Designing a minibinder for 4a-hydroxytetrahydrobiopterin dehydratase

Target, the dehydratase from a Gammaproteobacteria bacterium: MNENWVERKRPIRLERRIEFDDYEQTREFLDQAADLSEAESYYPDLSFSRTHVSVALHVQEGKKKIGKKILRFAELMDAIVPSLHKLDGTSEIVGK

Starting binder, 63 residues: GNEFIFTVRGEGPKSKEEILRKAREFFEKHAANDEERRETFLQLLELALILLDRGYTPPEIRQ

A model of the two together, with the target as the first chain:
């Protein structure tokens, strides 16, 4: 189970709001999200400002549950966030 | 601050000309007369155009 995502209804989807330190991080995230979309052939809803992105992963048409493809996409997208911290070299010691 | 939110909704058709026309109209009505709002709007438009080139839908723009 992915703790960074909230399951919603109407419509059924996974959502995550991601905050960034500045515009450059936000831009880099969106560039990498686009790379992921191309690699996985899946395009989420993205709502963004200069320092945040809200992502919505909708279920496939006709489905009533979050499937494996959506869960995989969520995991891969989560991996982007630590890689942005690579710029300062301390991405692993997150003691949440 | 963050007075604008741009939303792209999955994969969609490309129509740069229509988006640029709508964005210009919105900019002139809501952002052109405020330096901070101008900067913010133009940065977000840049992001939306990057996403459009990468297969996402045109942005929906809100205040």
């Amino acid at each position: 189970m992915n703790e960074n995502w909230v399951e919603r209804k109407r419509p059924i989807r996974l959502e995550r709001r991601i905050e960034f330190d500045d515009y450059e991080q936000t831009r880099e995230f969106l560039d990498q999200a686009a790379d992921l979309s191309e690699a996985e052939s899946y395009y989420p809803d993205l709502s963004f400002s200069r320092t945040h992105v809200s992502v919505a992963l909708h279920v496939q048409e006709g489905k009533k549950k979050i499937g494996k493809k959506i869960l995989r996409f969520a995991e891969l997208m989560d991996a982007i966030v630590p890689s942005l911290h690579k710029l300062d070299g301390t991405s692993e010691i997150v003691g949440k | 601050g963050n007075e604008f939110i741009f939303t792209v909704r999955g994969e969609g058709p490309k129509s740069k000309e229509e988006i640029l026309r709508k964005a210009r109209e919105f900019f002139e009505k809501h952002a052109a007369n405020d330096e901070e709002r101008r900067e913010t709007f133009l940065q977000l438009l840049e992001l939306a155009l990057i996403l459009l080139d990468r297969g996402y839908t045109p942005p929906e723009i809100r205040q």

The target site combines a strand (D45 to F48), its flanking loops and a helical surface running from Y23 to E38. Binder residues F6 to G10 run along that strand, making backbone hydrogen bonds. The binder's second helix lays L44, L47 and L51 against target F48 and its neighbours, and binder Y56 sits between the target's helix and strand.

All structures and binding effects here are model predictions, and experiments might show otherwise. Below, residues belong to the binder unless marked as the target's.

1. Should E11D/L44E/E46R/L47N be avoided? Prediction: yes, binding drops far below that of the starting design, and the candidate cannot be reliably placed on the target. Both original helix leucines touch target F48, E46 pairs with target R27, and loop residue E11 touches target Y43. Lost hydrophobic contact and charge repulsion are plausible causes, though no swap is tested alone.

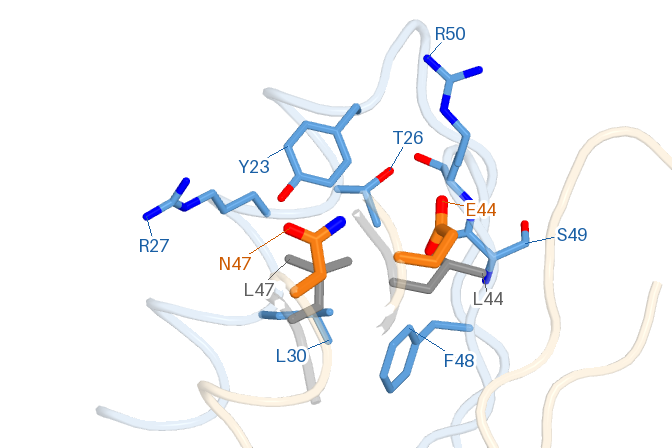
L47N/L44E overlaid on the starting pose near target Y23, R27, F48 and R50, with old side chains gray, new ones orange and target residues blue. Throughout, dashed lines are the polar contacts of just the one model drawn; the description keeps to bonds found in a majority of the models.

2. Is the E11R/Y56F candidate worse at binding than the starting design? Prediction: no, it is better, and both swaps carry forward. R11 rests against target Y43 as E11 did. F56 gives up a hydrogen bond to target S37 but still touches target A34, S37, Y43, P44 and L46. This largely nonpolar patch may prefer a ring without a hydroxyl, although either swap could be responsible.

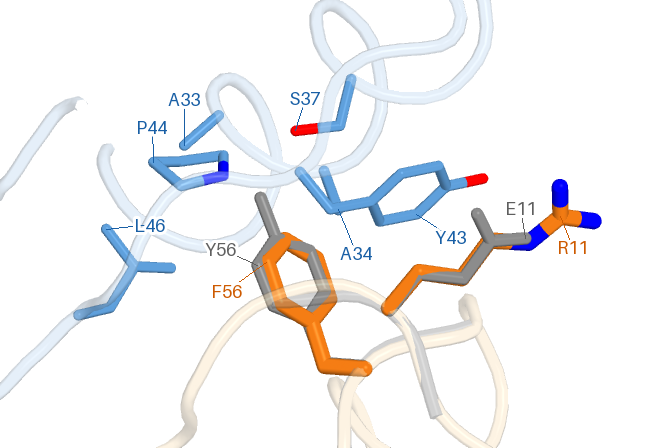
Y56F/E11R with target A34, S37, Y43, P44 and L46.

3. Could I50K give the binder a tighter hold? Prediction: yes, the hold tightens, and K50 is kept. On the second helix, I50 only grazes target R27 and D31, and lysine finds no lasting partner. Elsewhere, F4 gains a backbone hydrogen bond to target S49 and R54 a salt bridge to target D31, while L51 leaves target L30. The benefit may be indirect, or reflect positive charge near an acidic surface.

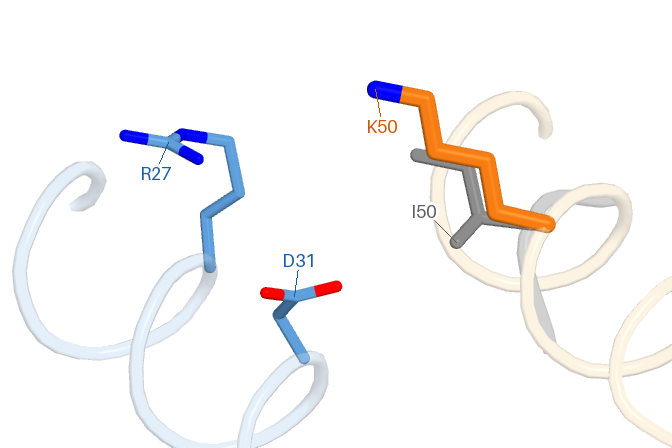
I50K with target R27 and D31.

4. If we swap in F56L, does the binder hold on any differently? Prediction: yes, it loses much of its hold. In this loop, phenylalanine spans target A34, S37, Y43, P44 and L46, whereas leucine reaches only target Y43. The smaller side chain apparently cannot cover the patch as a flat ring does.

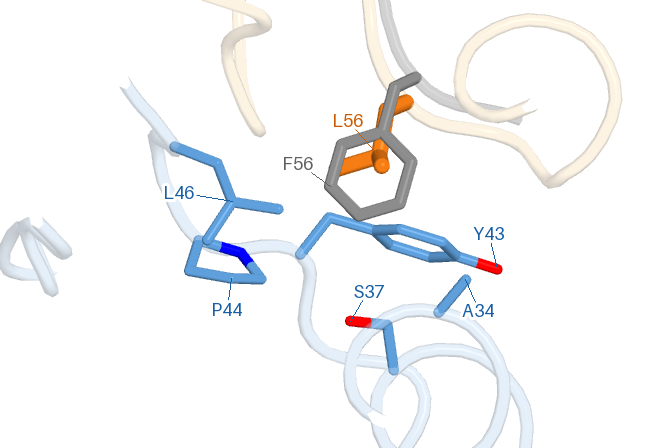
F56L with target A34, S37, Y43, P44 and L46.

5. Does G10N/R11K/Q43K/L44A improve binding? Prediction: no, it makes binding much worse. N10 touches target Y43 but lacks glycine's backbone hydrogen bonds to target P44 and D45, and K11 has no stable partner. On the helix, K43 loses the hydrogen bond to target R50, and A44 hardly reaches target F48 and S49. The damage could come from either region.

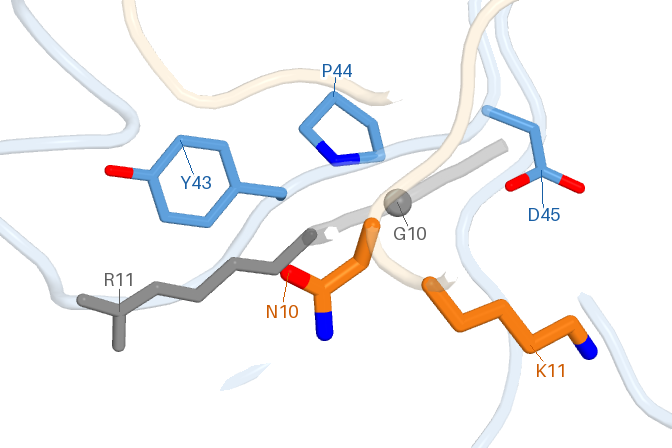
G10N/R11K with target Y43, P44 and D45.

6. Does R9W impair binding? Prediction: yes, severely. On the binder's strand, R9 forms a salt bridge with target D45. Tryptophan still lies against that aspartate but has no charge to offer. R11 takes over the salt bridge and leaves target Y43, which seems a poor substitute for the original arrangement.

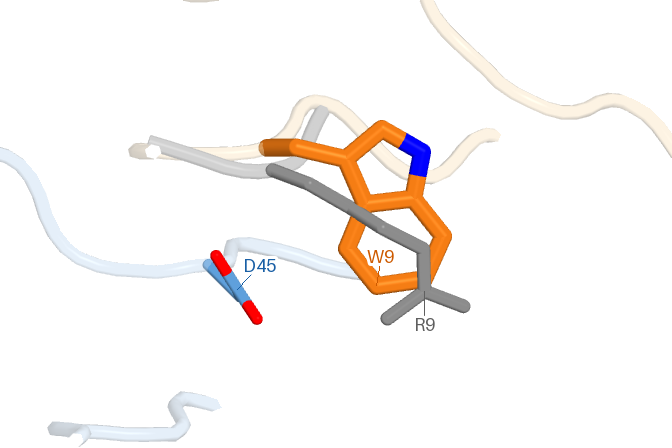
R9W with target D45.

7. Should G10A/R11K be avoided? Prediction: yes, binding drops sharply. As in candidate 5, position 10 trades its backbone hydrogen bonds to target P44 and D45 for contact with target Y43, which position 11 releases. These loop swaps do harm without any helix change. Perhaps only glycine lets the backbone fit here, but R11K may contribute.

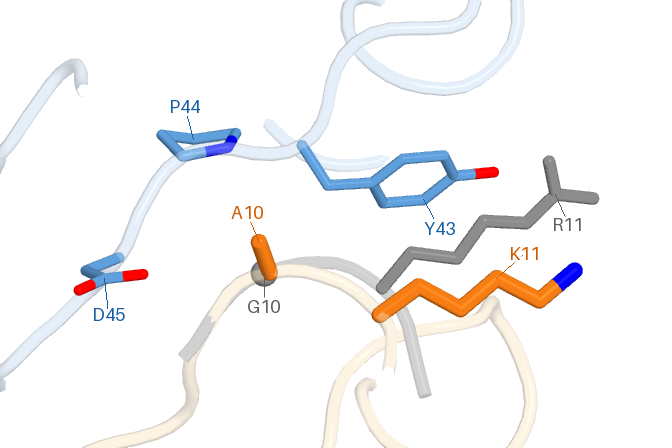
G10A/R11K with target Y43, P44 and D45.

8. Is I5L/T7S/R9I/L44F worse at binding than the best design so far? Prediction: yes, far worse, with no dependable bound structure to inspect. R9I removes the charge that pairs with target D45, a likely cost given candidate 6. T7S trims a side chain touching target S47, and L44F adds bulk beside target F48, so blame may be shared.

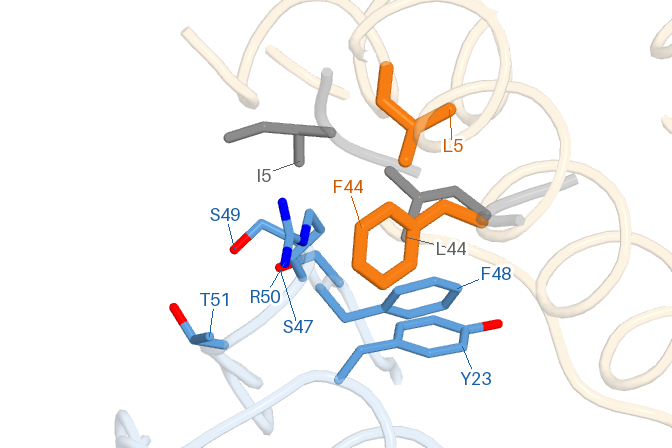
L44F/I5L with target Y23, S47, F48, S49 and R50.

9. Could N2G/F4L/G12N/K16R tighten the hold? Prediction: no, the hold is far looser, and the binder's placement becomes uncertain. Of the original residues, all in loops or the first helix, only F4 has a steady contact, a backbone hydrogen bond to target S49. The contacts do not explain so large a loss.

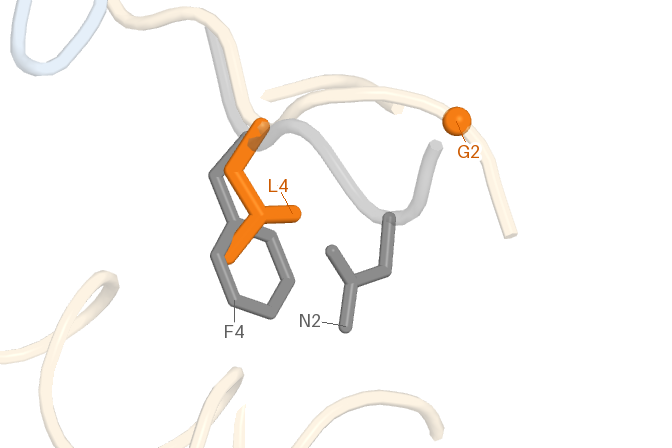
F4L/N2G, with no target residue near enough to draw.

10. With T7N swapped in, does the binder hold on any differently? Prediction: yes, it holds far less well. Asparagine still touches target S47 but loses threonine's hydrogen bond to it. The backbone bonds from F4 to target S49 and from G10 to target P44 also disappear. Threonine's branched side chain favors strand geometry, so it may keep this whole segment aligned.

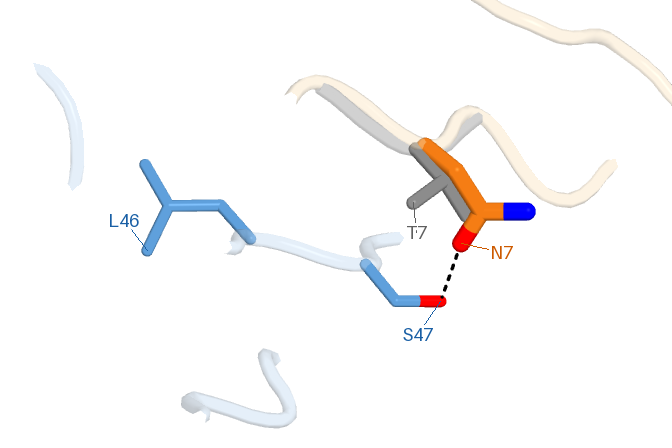
T7N with target L46 and S47.

11. Does F4I/K29R improve binding? Prediction: no, it is roughly neutral, and the candidate is not adopted. I4 keeps the hydrogen bond to target S49, as is reasonable for a backbone contact. Position 29, on the first helix, makes no lasting target contact with either side chain.

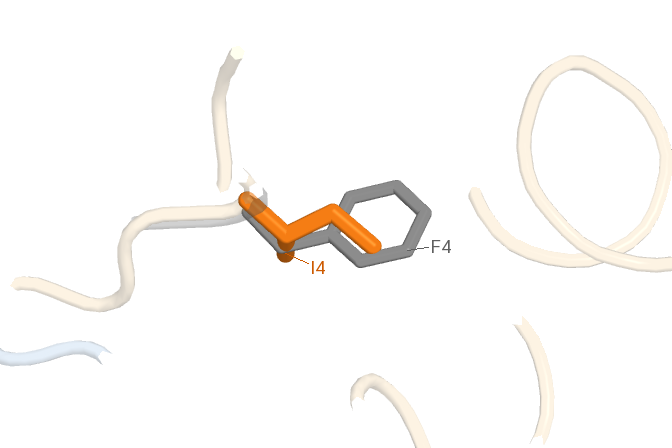
F4I, with no target residue near enough to draw.

12. Does E3R/F4Y/I5L/L44F impair binding? Prediction: yes, greatly, and no trustworthy complex emerges. E3R replaces a loop glutamate that hydrogen-bonds to target H52, while L44F may crowd target F48, S49 and R50. I5L and L44F also appear together in candidate 8, which makes them suspects without isolating either.

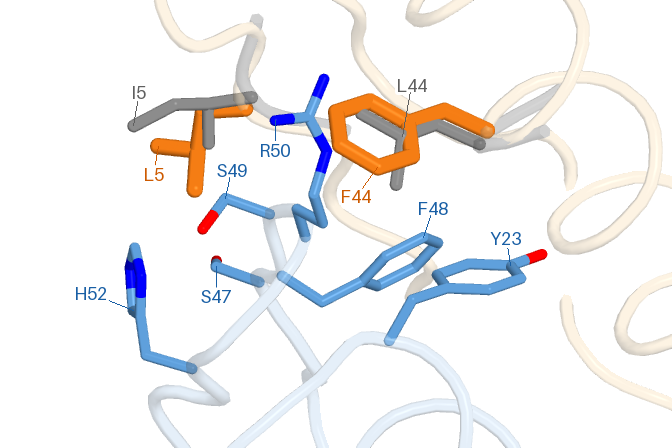
L44F/I5L with target S47, F48, S49, R50 and H52.

13. Should V8P/G10R/A48E/L51M be avoided? Prediction: yes, binding falls steeply. Proline has no backbone NH, and the strand's hydrogen bonding to target L46 is lost. R10 bonds to target H58 in place of target P44 and D45, and R9 loses its salt bridge. On the helix, E48 puts charge near target F48, and M51 exchanges target L46 and F48 for target L30. Disrupted strand pairing probably contributes.

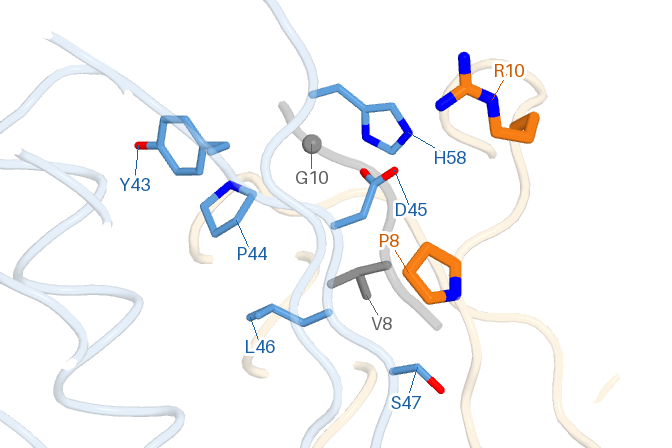
V8P/G10R with target P44, D45, L46, S47 and H58.

14. Is F56Y worse at binding than the best design so far? Prediction: yes, it is worse. Tyrosine restores the hydrogen bond to target S37 but no longer sits snugly against target A34 and S37, and G10 loses its bond to target P44. This single reversal suggests that Y56F helps in candidate 2, and that close fit here outweighs an added hydrogen bond.

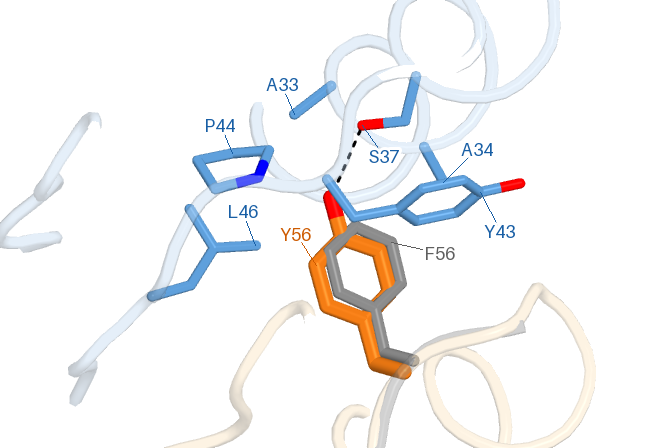
F56Y with target A34, S37, Y43, P44 and L46.

15. Could F4I/N33S/Q43N/L52I give a tighter hold? Prediction: yes, it is tighter, and all four swaps are kept. On the second helix, N43 stays against target Y23 and gains a backbone hydrogen bond with it, giving up glutamine's bond to target R50. I4 retains its bond to target S49, E3 settles against target H52, and S33 and I52 have no consistent target contact. Since F4I appears in neutral candidate 11, Q43N is a plausible but unproven source of the gain.

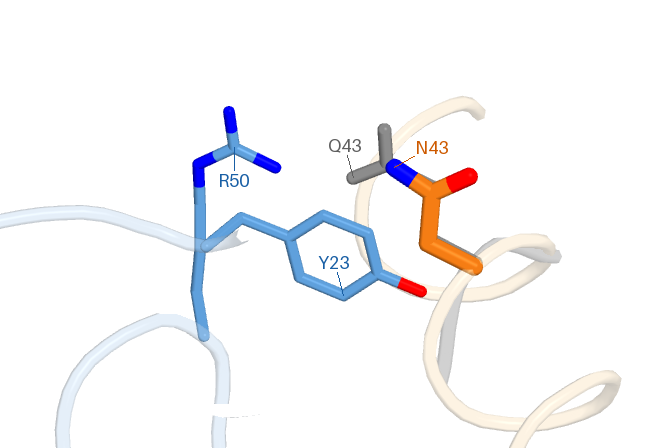
Q43N with target Y23 and R50.

16. If we swap in F6W/V8A/G10A/F56L, does the hold change? Prediction: yes, much of it is lost, and no clear binding arrangement remains. The swaps enlarge the strand residue against target F48, shrink the one against target L46, and remove both the loop glycine and the ring at position 56. F56L is harmful alone in candidate 4, and the others may add to that.

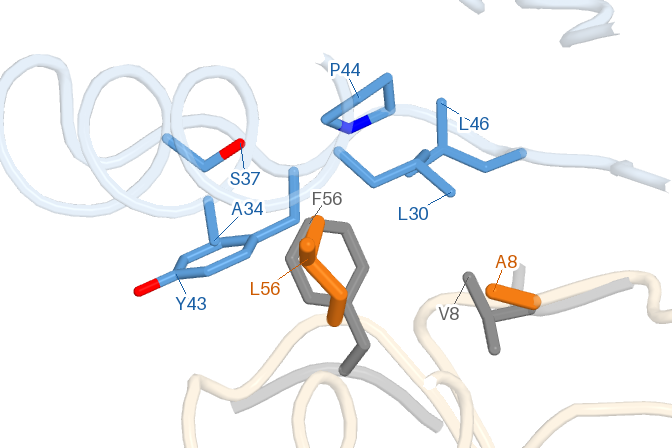
F56L/V8A with target L30, A34, S37, Y43, P44 and L46.

The best design overall is candidate 15, predicted to bind far better than the start, with a confidently modelled interface. It carries F4I/E11R/N33S/Q43N/I50K/L52I/Y56F.

Final sequence: GNEIIFTVRGRGPKSKEEILRKAREFFEKHAASDEERRETFLNLLELALKLIDRGFTPPEIRQ

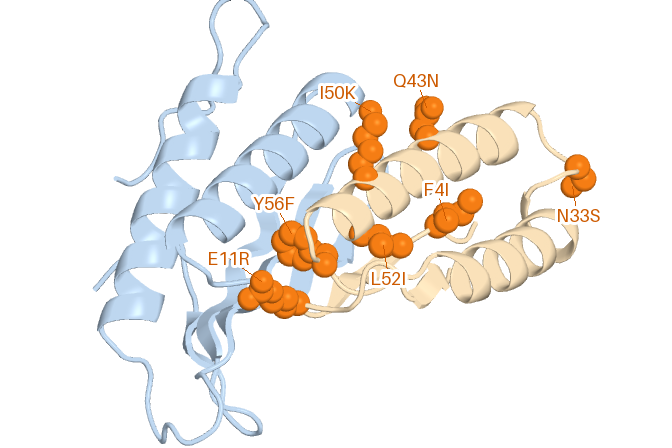
The final complex, with the target pale blue, the binder pale orange and side chains that differ from the start as orange spheres.

The predictions favor a binder that pairs with the target's strand through the backbones of F6, V8 and G10. Along that stretch they prefer threonine at 7 for target S47, a positive arginine at 9 for target D45, and probably glycine at 10 followed by arginine against target Y43. At 56, phenylalanine suits the patch around target A34 and P44 better than tyrosine and much better than leucine.

On the second helix, the favored design keeps hydrophobic leucines at 44, 47 and 51 around target F48, and a small polar N43 beside target Y23. R54 pairs with target D31, D35 and E38, with lysine preferred to isoleucine nearby at 50. The predictions argue against losing the charge at 9 or the ring at 56, and against asparagine at 7. Less directly, because those swaps come in groups, they also discourage proline in the strand, a side chain at 10 and replacing the interface leucines.